Reading the interface of a minibinder against a Nocardia DUF4254 protein

The starting design is a 64-residue minibinder that rests its second and third helices on a mostly helical surface of the target, a DUF4254 domain-containing protein from Nocardia arthritidis. None of these binders has been made or tested; every structure and binding effect is a prediction.

Target sequence: MGCDPVGDSSARDGGAVNSTLPTRYEVLQACRGELDSDHPLLAAARQLTRWHERRLVAGTSECPESASRKPEPDPASPVTGSPCGAAESRADLITRIDRWAEIHVPPVRGAAFVHTETLGSVLDRLAYLTAHAYTALAAHDEWELWFLWERLAELSCAYEDLVTELAAGRRRLPGTMI

Starting binder: SRELLEVLRELVEEARRSSRSVRRVAEFAYELFGDDDGDDEETIRQAVRFLRRVLERDERRRRR

Predicted complex (target, then binder):
Amino acid sequence: MGCDPVGDSSARDGGAVNSTLPTRYEVLQACRGELDSDHPLLAAARQLTRWHERRLVAGTSECPESASRKPEPDPASPVTGSPCGAAESRADLITRIDRWAEIHVPPVRGAAFVHTETLGSVLDRLAYLTAHAYTALAAHDEWELWFLWERLAELSCAYEDLVTELAAGRRRLPGTMI
Amino acid sequence: SRELLEVLRELVEEARRSSRSVRRVAEFAYELFGDDDGDDEETIRQAVRFLRRVLERDERRRRR
């Protein structure tokens, strides 16, 4: 539960915080599962990272022998089939991020440059790189880790620059009407 | 784990004298692991090990 705050959050509701772009640090920690936040973008980034992690695990460790031996899944670990309902597809998560951006990142007058990717695409790539880099780190695959960390560091800086440029009004996210 | 975080910080300082890409990687690792008690010690140890290798490779390239 708590995956989709509908916004009525009463009292001192974190609406103002949840209506601003998270920092690059917050995004990275959310992807790693080290930040527990109600921010919709951080929750989506975490879910995207888990989506990518599941693909990695499914491709490497679920051997047929194990599958045939355990017809019963672990009854005590409904990790992905939890109360949040059916697992949200990667495309749905990306769309949800972009819908948030349409609402909370207002178009700015006269932005001279439109960013080439949507915010959802950027966060998806951060999640992908995080999942794969973490796997490479655990596997002691130094060449793969170097490549992935270089790309992840580069993209995280690009995210920070994007946030700065959006706030300054020099750049705008791709959208239908400007 | 405090010892490992100190080693990580020292590696980042050493990396400041390395190429731009090595410095970026080292600073990124510190950002992820450098101020958090939540990360497990094995993960931080693997990051330290990785950075040592990166710095060693960069130094060998610079000596050519």
């Amino acid at each position: 539960m708590g995956c989709d705050p509908v916004g009525d959050s009463s009292a001192r509701d974190g609406g103002a915080v949840n209506s601003t772009l998270p920092t690059r640090y917050e995004v990275l920690q959310a992807c790693r599962g080290e930040l527990d936040s109600d921010h919709p973008l951080l929750a989506a980034a975490r879910q995207l990272t888990r989506w990518h992690e599941r693909r990695l695990v499914a491709g490497t460790s679920e051997c047929p022998e194990s599958a045939s031996r355990k017809p019963e899944p672990d009854p005590a670990s409904p990790v992905t089939g939890s109360p949040c309902g059916a697992a949200e597809s990667r495309a749905d998560l990306i769309t949800r991020i972009d819908r948030w951006a349409e609402i909370h990142v207002p178009p700015v007058r006269g932005a001279a440059f439109v960013h080439t990717e949507t915010l959802g695409s950027v966060l998806d790539r951060l999640a992908y790189l995080t999942a794969h880099a973490y796997t490479a780190l655990a596997a002691h695959d130094e060449w793969e880790l170097w490549f992935l960390w270089e790309r992840l560091a580069e993209l995280s800086c690009a995210y920070e620059d994007l946030v700065t440029e959006l706030a300054a009004g020099r750049r705008r996210l791709p959208g239908t009407m400007i | 784990s405090r010892e490992l975080l100190e080693v990580l910080r020292e590696l980042v300082e050493e990396a400041r004298r390395s190429s731009r890409s090595v410095r970026r990687v080292a600073e990124f690792a510190y950002e992820l692991f450098g101020d958090d008690d939540g990360d497990d010690e094995e993960t931080i140890r693997q990051a330290v090990r990785f950075l040592r290798r990166v710095l060693e490779r960069d130094e060998r390239r610079r000596r050519r």

On binder helix 2, Val25, Phe28, Ala29, Leu32 and Phe33 gather around target Trp149. On helix 3, Phe50 and Val54 lie against target Trp146, and Gln46 hydrogen-bonds to target His140. Salt bridges join binder Arg24 to target Glu150, binder Glu31 to target Arg24, binder Asp39 to target Arg32, and binder Arg53 and Arg57 to target Glu142. Each step alters the binder and is compared with the baseline, the best design so far.

Step 1. Model output for Phe28 to Asn with Glu31 to Trp: essentially unaltered binding. On helix 2, Asn28 gives up packing on target Leu28, Trp149 and Leu152 but hydrogen-bonds to target Ser156. Trp31 trades the salt bridge for packing on target Arg24, Tyr25 and Leu28. Elsewhere, binder Arg24 loses its salt bridge and binder Thr43 meets target Tyr134. Gains may offset losses, and the baseline stays.

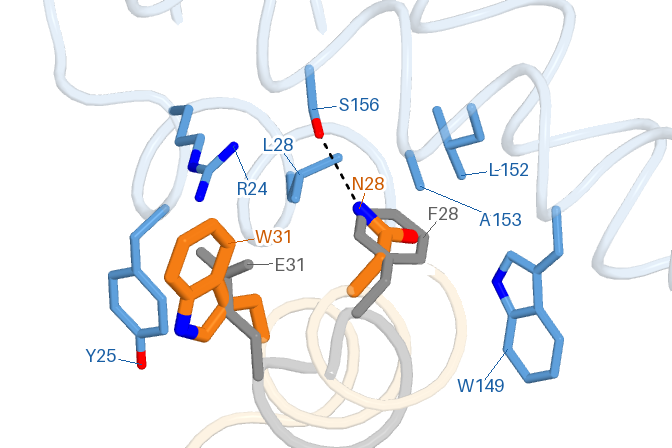
Phe28 to Asn and Glu31 to Trp near target Tyr25, Leu28, Trp149 and Ser156, with old side chains gray, new ones orange and target residues blue. Throughout, dashed lines are the polar contacts of just the one model drawn; the text follows the consensus of the predictions, so the two can differ.

Step 2. The variant carrying Glu31 to Gln and Gln46 to His is predicted to reduce affinity. The model cannot place it reliably, so only the old contacts guide us. Gln31 lacks the charge that paired with target Arg24, and a rigid His46 ring may not reproduce the hydrogen bond to target His140. Either could be responsible, and neither is kept.

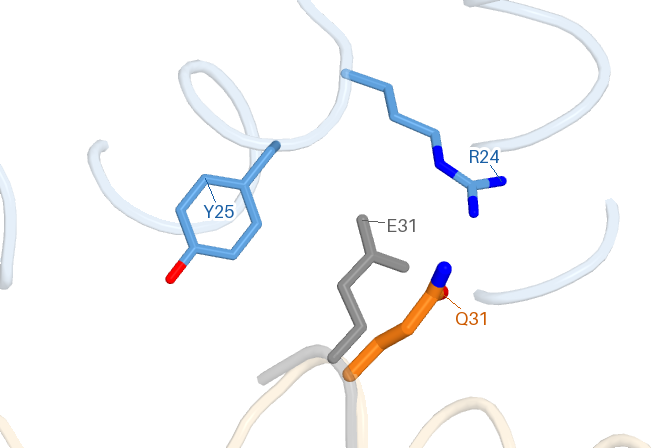
Glu31 to Gln beside target Arg24 and Tyr25.

Step 3. Consider Arg49 to Ile with Arg53 to Glu, which together worsen predicted binding. No dependable pose emerges. Both positions lie on helix 3, where Arg49 only grazes target His140 and Glu142, while Arg53 forms a salt bridge with Glu142. Turning that attraction into repulsion is the likelier cause. The baseline is unchanged.

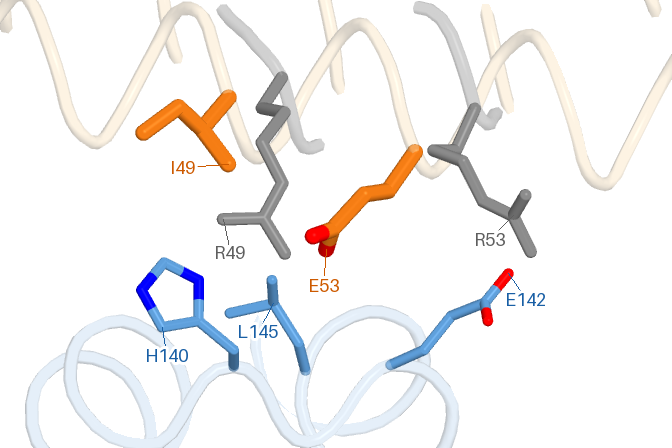
Arg53 to Glu and Arg49 to Ile near target His140, Glu142 and Leu145.

Step 4. Model output for Phe28 to Leu with Asp39 to Glu: improved binding. The smaller leucine loses target Leu28 but still packs on target Trp149, Leu152 and Ala153. In the loop, Glu39 keeps the salt bridge to target Arg32 and remains near target Glu34, a like charge. Binder Arg24 loses its bridge to target Glu150. A better fit at 28 or longer reach at 39 could help, though the contacts show no obvious gain. This pair enters the baseline.

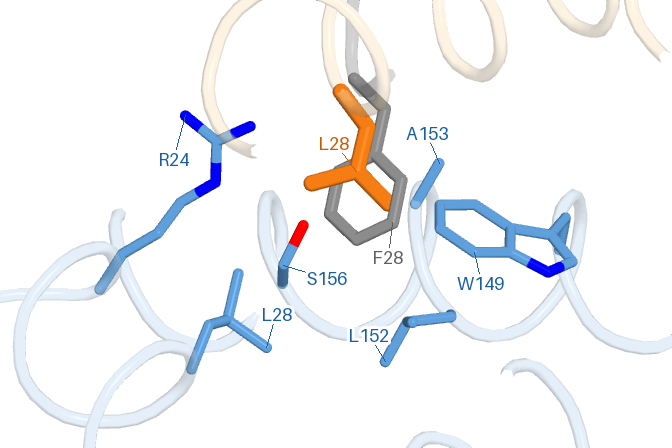
Phe28 to Leu among target Leu28, Trp149, Leu152 and Ala153.

Step 5. The Phe33 to Asp, Asp37 to Glu variant is predicted to reduce affinity sharply. Its position on the target is uncertain. In the baseline, Phe33 packs on target Tyr134 and Trp149, while loop residue Asp37 has no lasting contact. A short, charged side chain probably suits those aromatic neighbours poorly, since burying it costs hydration. We discard the pair.

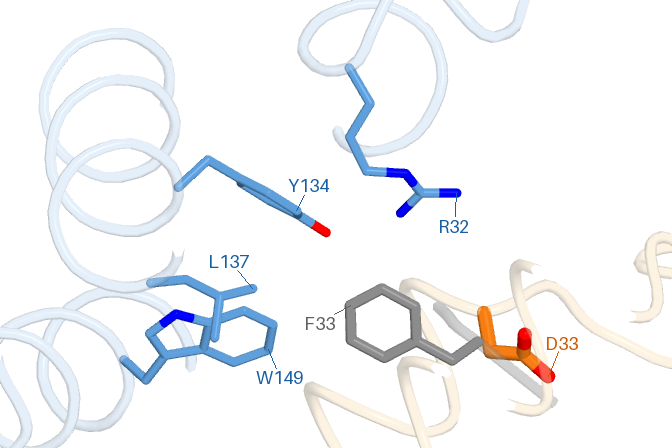
Phe33 to Asp near target Arg32, Tyr134, Leu137 and Trp149.

Step 6. Consider Glu31 to Lys with Glu39 to Gln, which greatly worsen modelled binding. There is no trustworthy pose, but both glutamates had been paired with target arginines. Lys31 would bring a positive charge toward target Arg24, and Gln39 cannot form a salt bridge with target Arg32. Losing both pairings plausibly explains the drop, and the baseline stands.

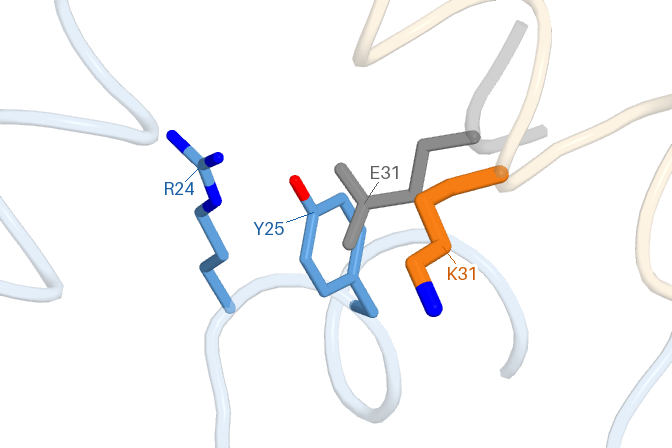
Glu31 to Lys beside target Arg24 and Tyr25.

Step 7. Model output for Leu28 to Met with Ala29 to Gly: binding about the same. Met28 keeps target Leu152 and Ala153 and exchanges target Trp149 for target Leu28. Gly29, like the alanine, only brushes Trp149, and binder Glu31 gains a backbone hydrogen bond with target Gln29. The patch around position 28 seems to accept several side-chain shapes. Neither substitution is adopted.

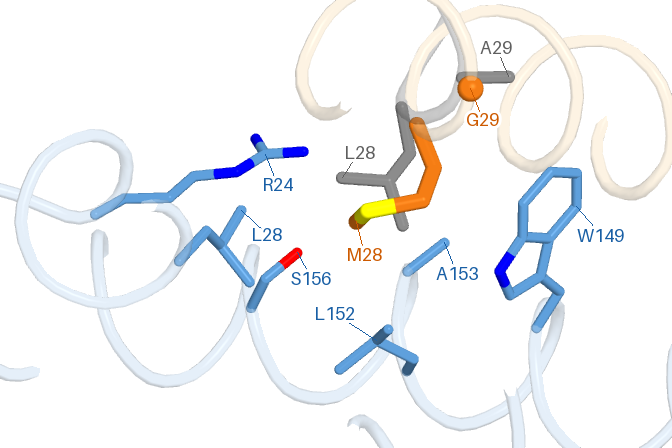
Leu28 to Met and Ala29 to Gly near target Leu28, Trp149, Leu152 and Ala153.

Step 8. The variant combining Glu39 to Gln and Arg53 to Asp is predicted to lower affinity by a wide margin. It has no well-defined pose. Gln39 again removes the charge facing target Arg32. Arg53 touches target Glu142 only lightly in this baseline, but an acid there could still be repelled. Both substitutions echo earlier losses, so we cannot separate them, and both are dropped.

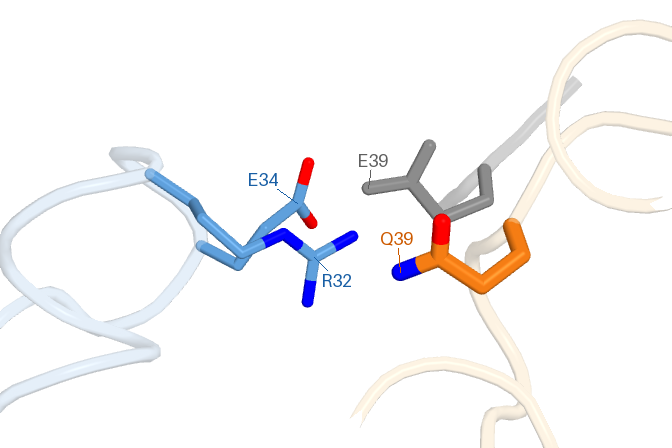
Glu39 to Gln near target Arg32 and Glu34.

Step 9. Consider Val25 to Phe with Gly38 to Tyr, which leave predicted binding far worse. The model settles on no reliable arrangement. Val25 nestles against target Trp146, Trp149 and Glu150, where a phenyl ring may be too large. Gly38 makes no regular target contact, but replacing it could restrict the loop. We keep the baseline.

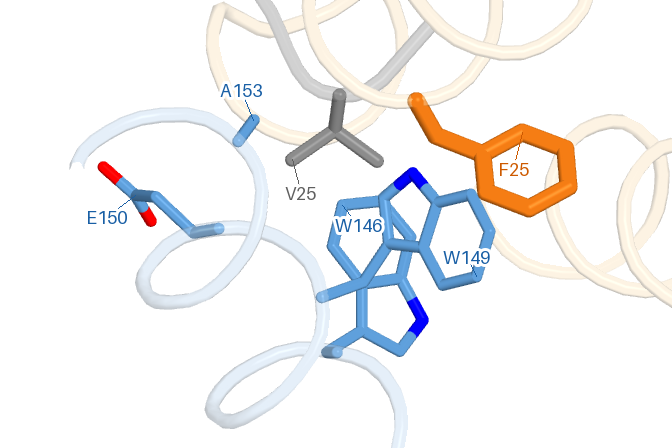
Val25 to Phe among target Trp146, Trp149, Glu150 and Ala153.

Step 10. Model output for Arg24 to Glu with Glu39 to Asp: severely impaired binding. The pose is unresolved. Binder Arg24 only skims target Ala153, Glu154 and Cys157, but a glutamate here would approach an acidic stretch that also includes target Glu150. Since Asp39 formed its salt bridge in the starting design, suspicion falls mainly on the charge reversal. The pair is set aside.

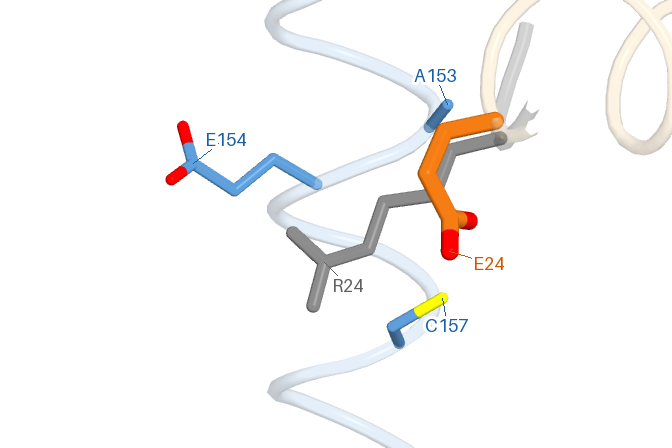
Arg24 to Glu near target Ala153, Glu154 and Cys157, with the variant laid onto the earlier design's pose.

Step 11. The Leu8 to Ile, Asp37 to Gly variant is predicted to enhance affinity. Position 8, on helix 1, has no lasting target contact before or after. In the loop, Gly37 just reaches target Glu34, where Asp37 had no consistent partner. The contacts explain little, although removing a negative charge near Glu34 or freeing the loop might help. Both substitutions join the baseline.

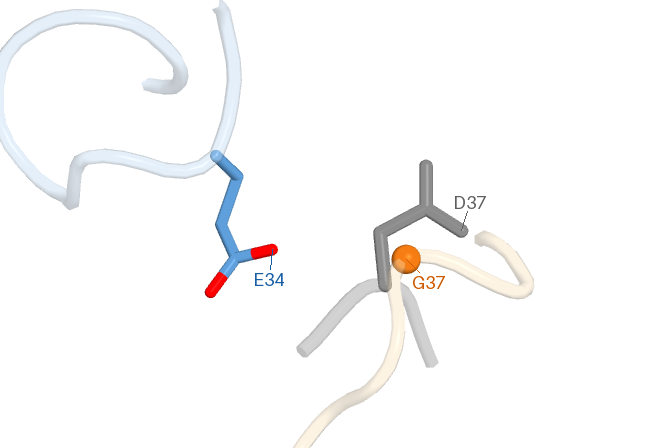
Asp37 to Gly near target Glu34, with the old binder laid onto the new pose.

Step 12. Consider Val25 to Pro with Phe33 to Val, which greatly weaken computed binding. No credible pose is found. Proline lacks the backbone NH needed within a helix and may distort helix 2 where it meets target Trp146 and Trp149. Val33 is probably too short to replace the ring that packed on target Tyr134 and Trp149. The baseline holds.

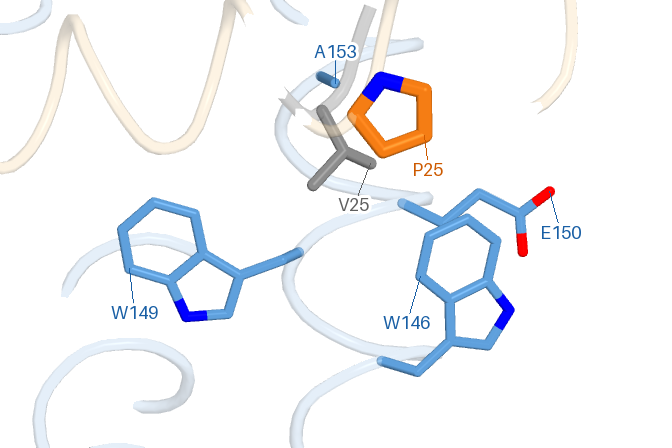
Val25 to Pro among target Trp146, Trp149, Glu150 and Ala153, with the variant laid onto the earlier design's pose.

Step 13. Model output for Ala29 to Met with Arg49 to Gln: improved binding. Ala29 has no stable contact in the baseline, whereas the long, flexible Met29 packs on target Trp149. Binder Phe33 and Phe50 lose their contacts with that ring, and Gln49 gives up a marginal touch on target His140. Methionine may cover the tryptophan better, although the glutamine could also contribute. This becomes the baseline.

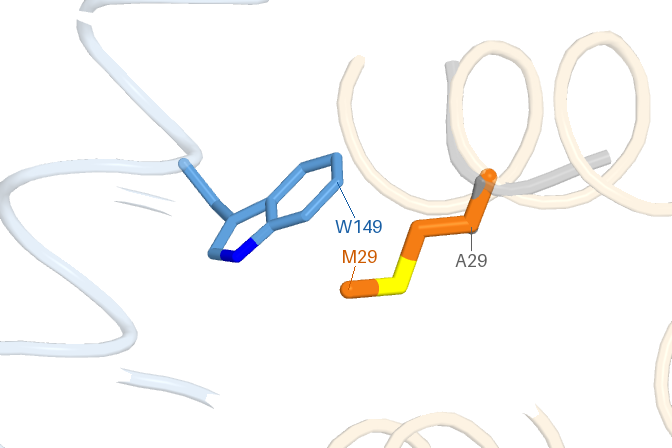
Ala29 to Met beside target Trp149.

Step 14. The Ser21 to Pro, Asp35 to Gln variant is predicted to be roughly affinity-neutral. Pro21 keeps the packing on target Trp146 and Glu150 but loses the serine's hydrogen bond to Glu150. Loop residue 35 grazes target Tyr25 either way, and binder Phe33 and Phe50 regain target Trp149. Proline is probably tolerated because position 21 lies near the start of helix 2. The baseline is retained.

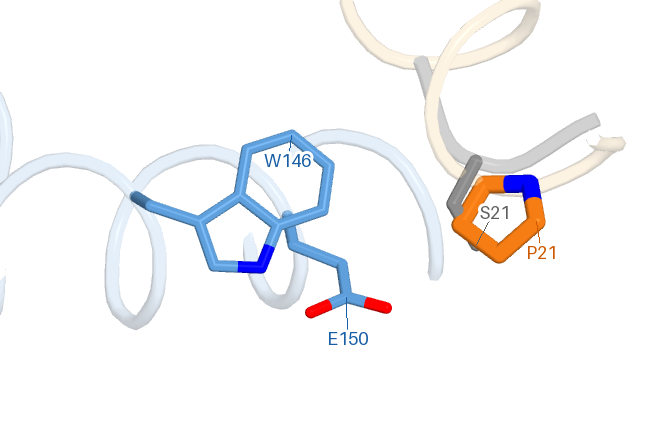
Ser21 to Pro beside target Trp146 and Glu150.

Step 15. Consider Arg24 to Thr with Arg53 to Glu, which markedly worsen predicted binding. Thr24 packs on target Ala153, where the arginine reached target Cys157. Glu53 replaces the salt bridge to target Glu142 with two like charges close together. The binder shifts, and its Gln46 loses both packing and hydrogen bonding with target His140. Repulsion at 53 would fit steps 3 and 8, though Thr24 may share the cost. Neither is kept.

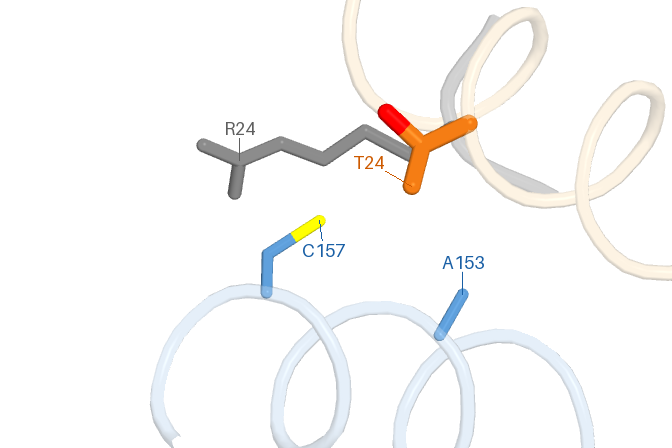
Arg24 to Thr near target Ala153 and Cys157.

Step 16. Model output for Phe33 to Tyr with Arg57 to Gln: impaired binding. Tyr33 still packs on target Tyr134, but binder Thr43 loses that contact, while binder Leu32 gains packing on target Gln29. Gln57 gives up a faint contact with target Glu142. The added hydroxyl may disturb local packing, or the lost positive charge may matter; these small contact changes do not settle it. The baseline stays.

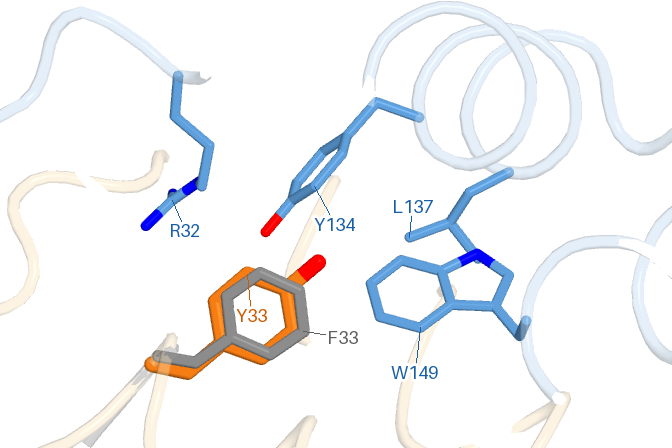
Phe33 to Tyr near target Arg32, Tyr134, Leu137 and Trp149.

The best design is the baseline from step 13, carrying Leu8 to Ile, Phe28 to Leu, Ala29 to Met, Asp37 to Gly, Asp39 to Glu and Arg49 to Gln. It is predicted to bind far better than the start, and its interface is modelled with confidence.

Final binder: SRELLEVIRELVEEARRSSRSVRRVAELMYELFGDDGGEDEETIRQAVQFLRRVLERDERRRRR

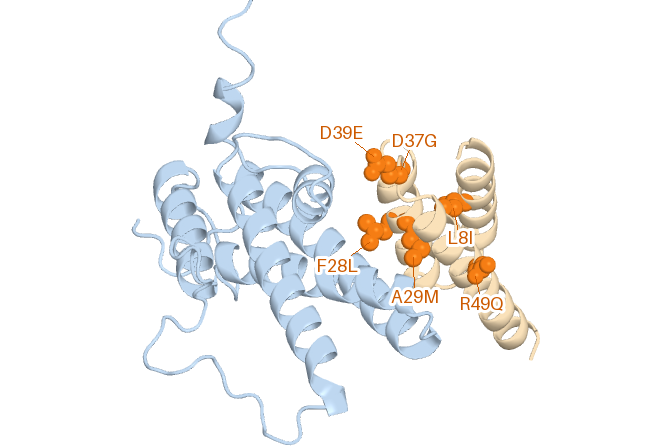
The whole final complex, with the target pale blue, the binder pale orange and side chains that differ from the start as orange spheres.

What does this target want from a binder? Every substitution came in a pair, so preferences at single positions are inferences. The predictions favor a hydrophobic core on target Trp146 and Trp149: compact Val25, Leu28, Met29 and Leu32 from binder helix 2, with Phe50 and Val54 from helix 3. Binder Phe33 and Thr43 cover target Tyr134, and Gln46 supplies a hydrogen bond to target His140.

Around that core, they favor complementary charge: binder Glu31 facing target Arg24, an acid at 39 near target Arg32, and binder Arg53 facing target Glu142. Positions 21 and 28 appear adaptable, and even Glu31 can give way to tryptophan when paired with Asn28. The predictions argue against acids at binder positions 24 and 53, glutamine or lysine at 31, glutamine at 39, phenylalanine or proline at 25, and aspartate, valine or tyrosine in place of Phe33.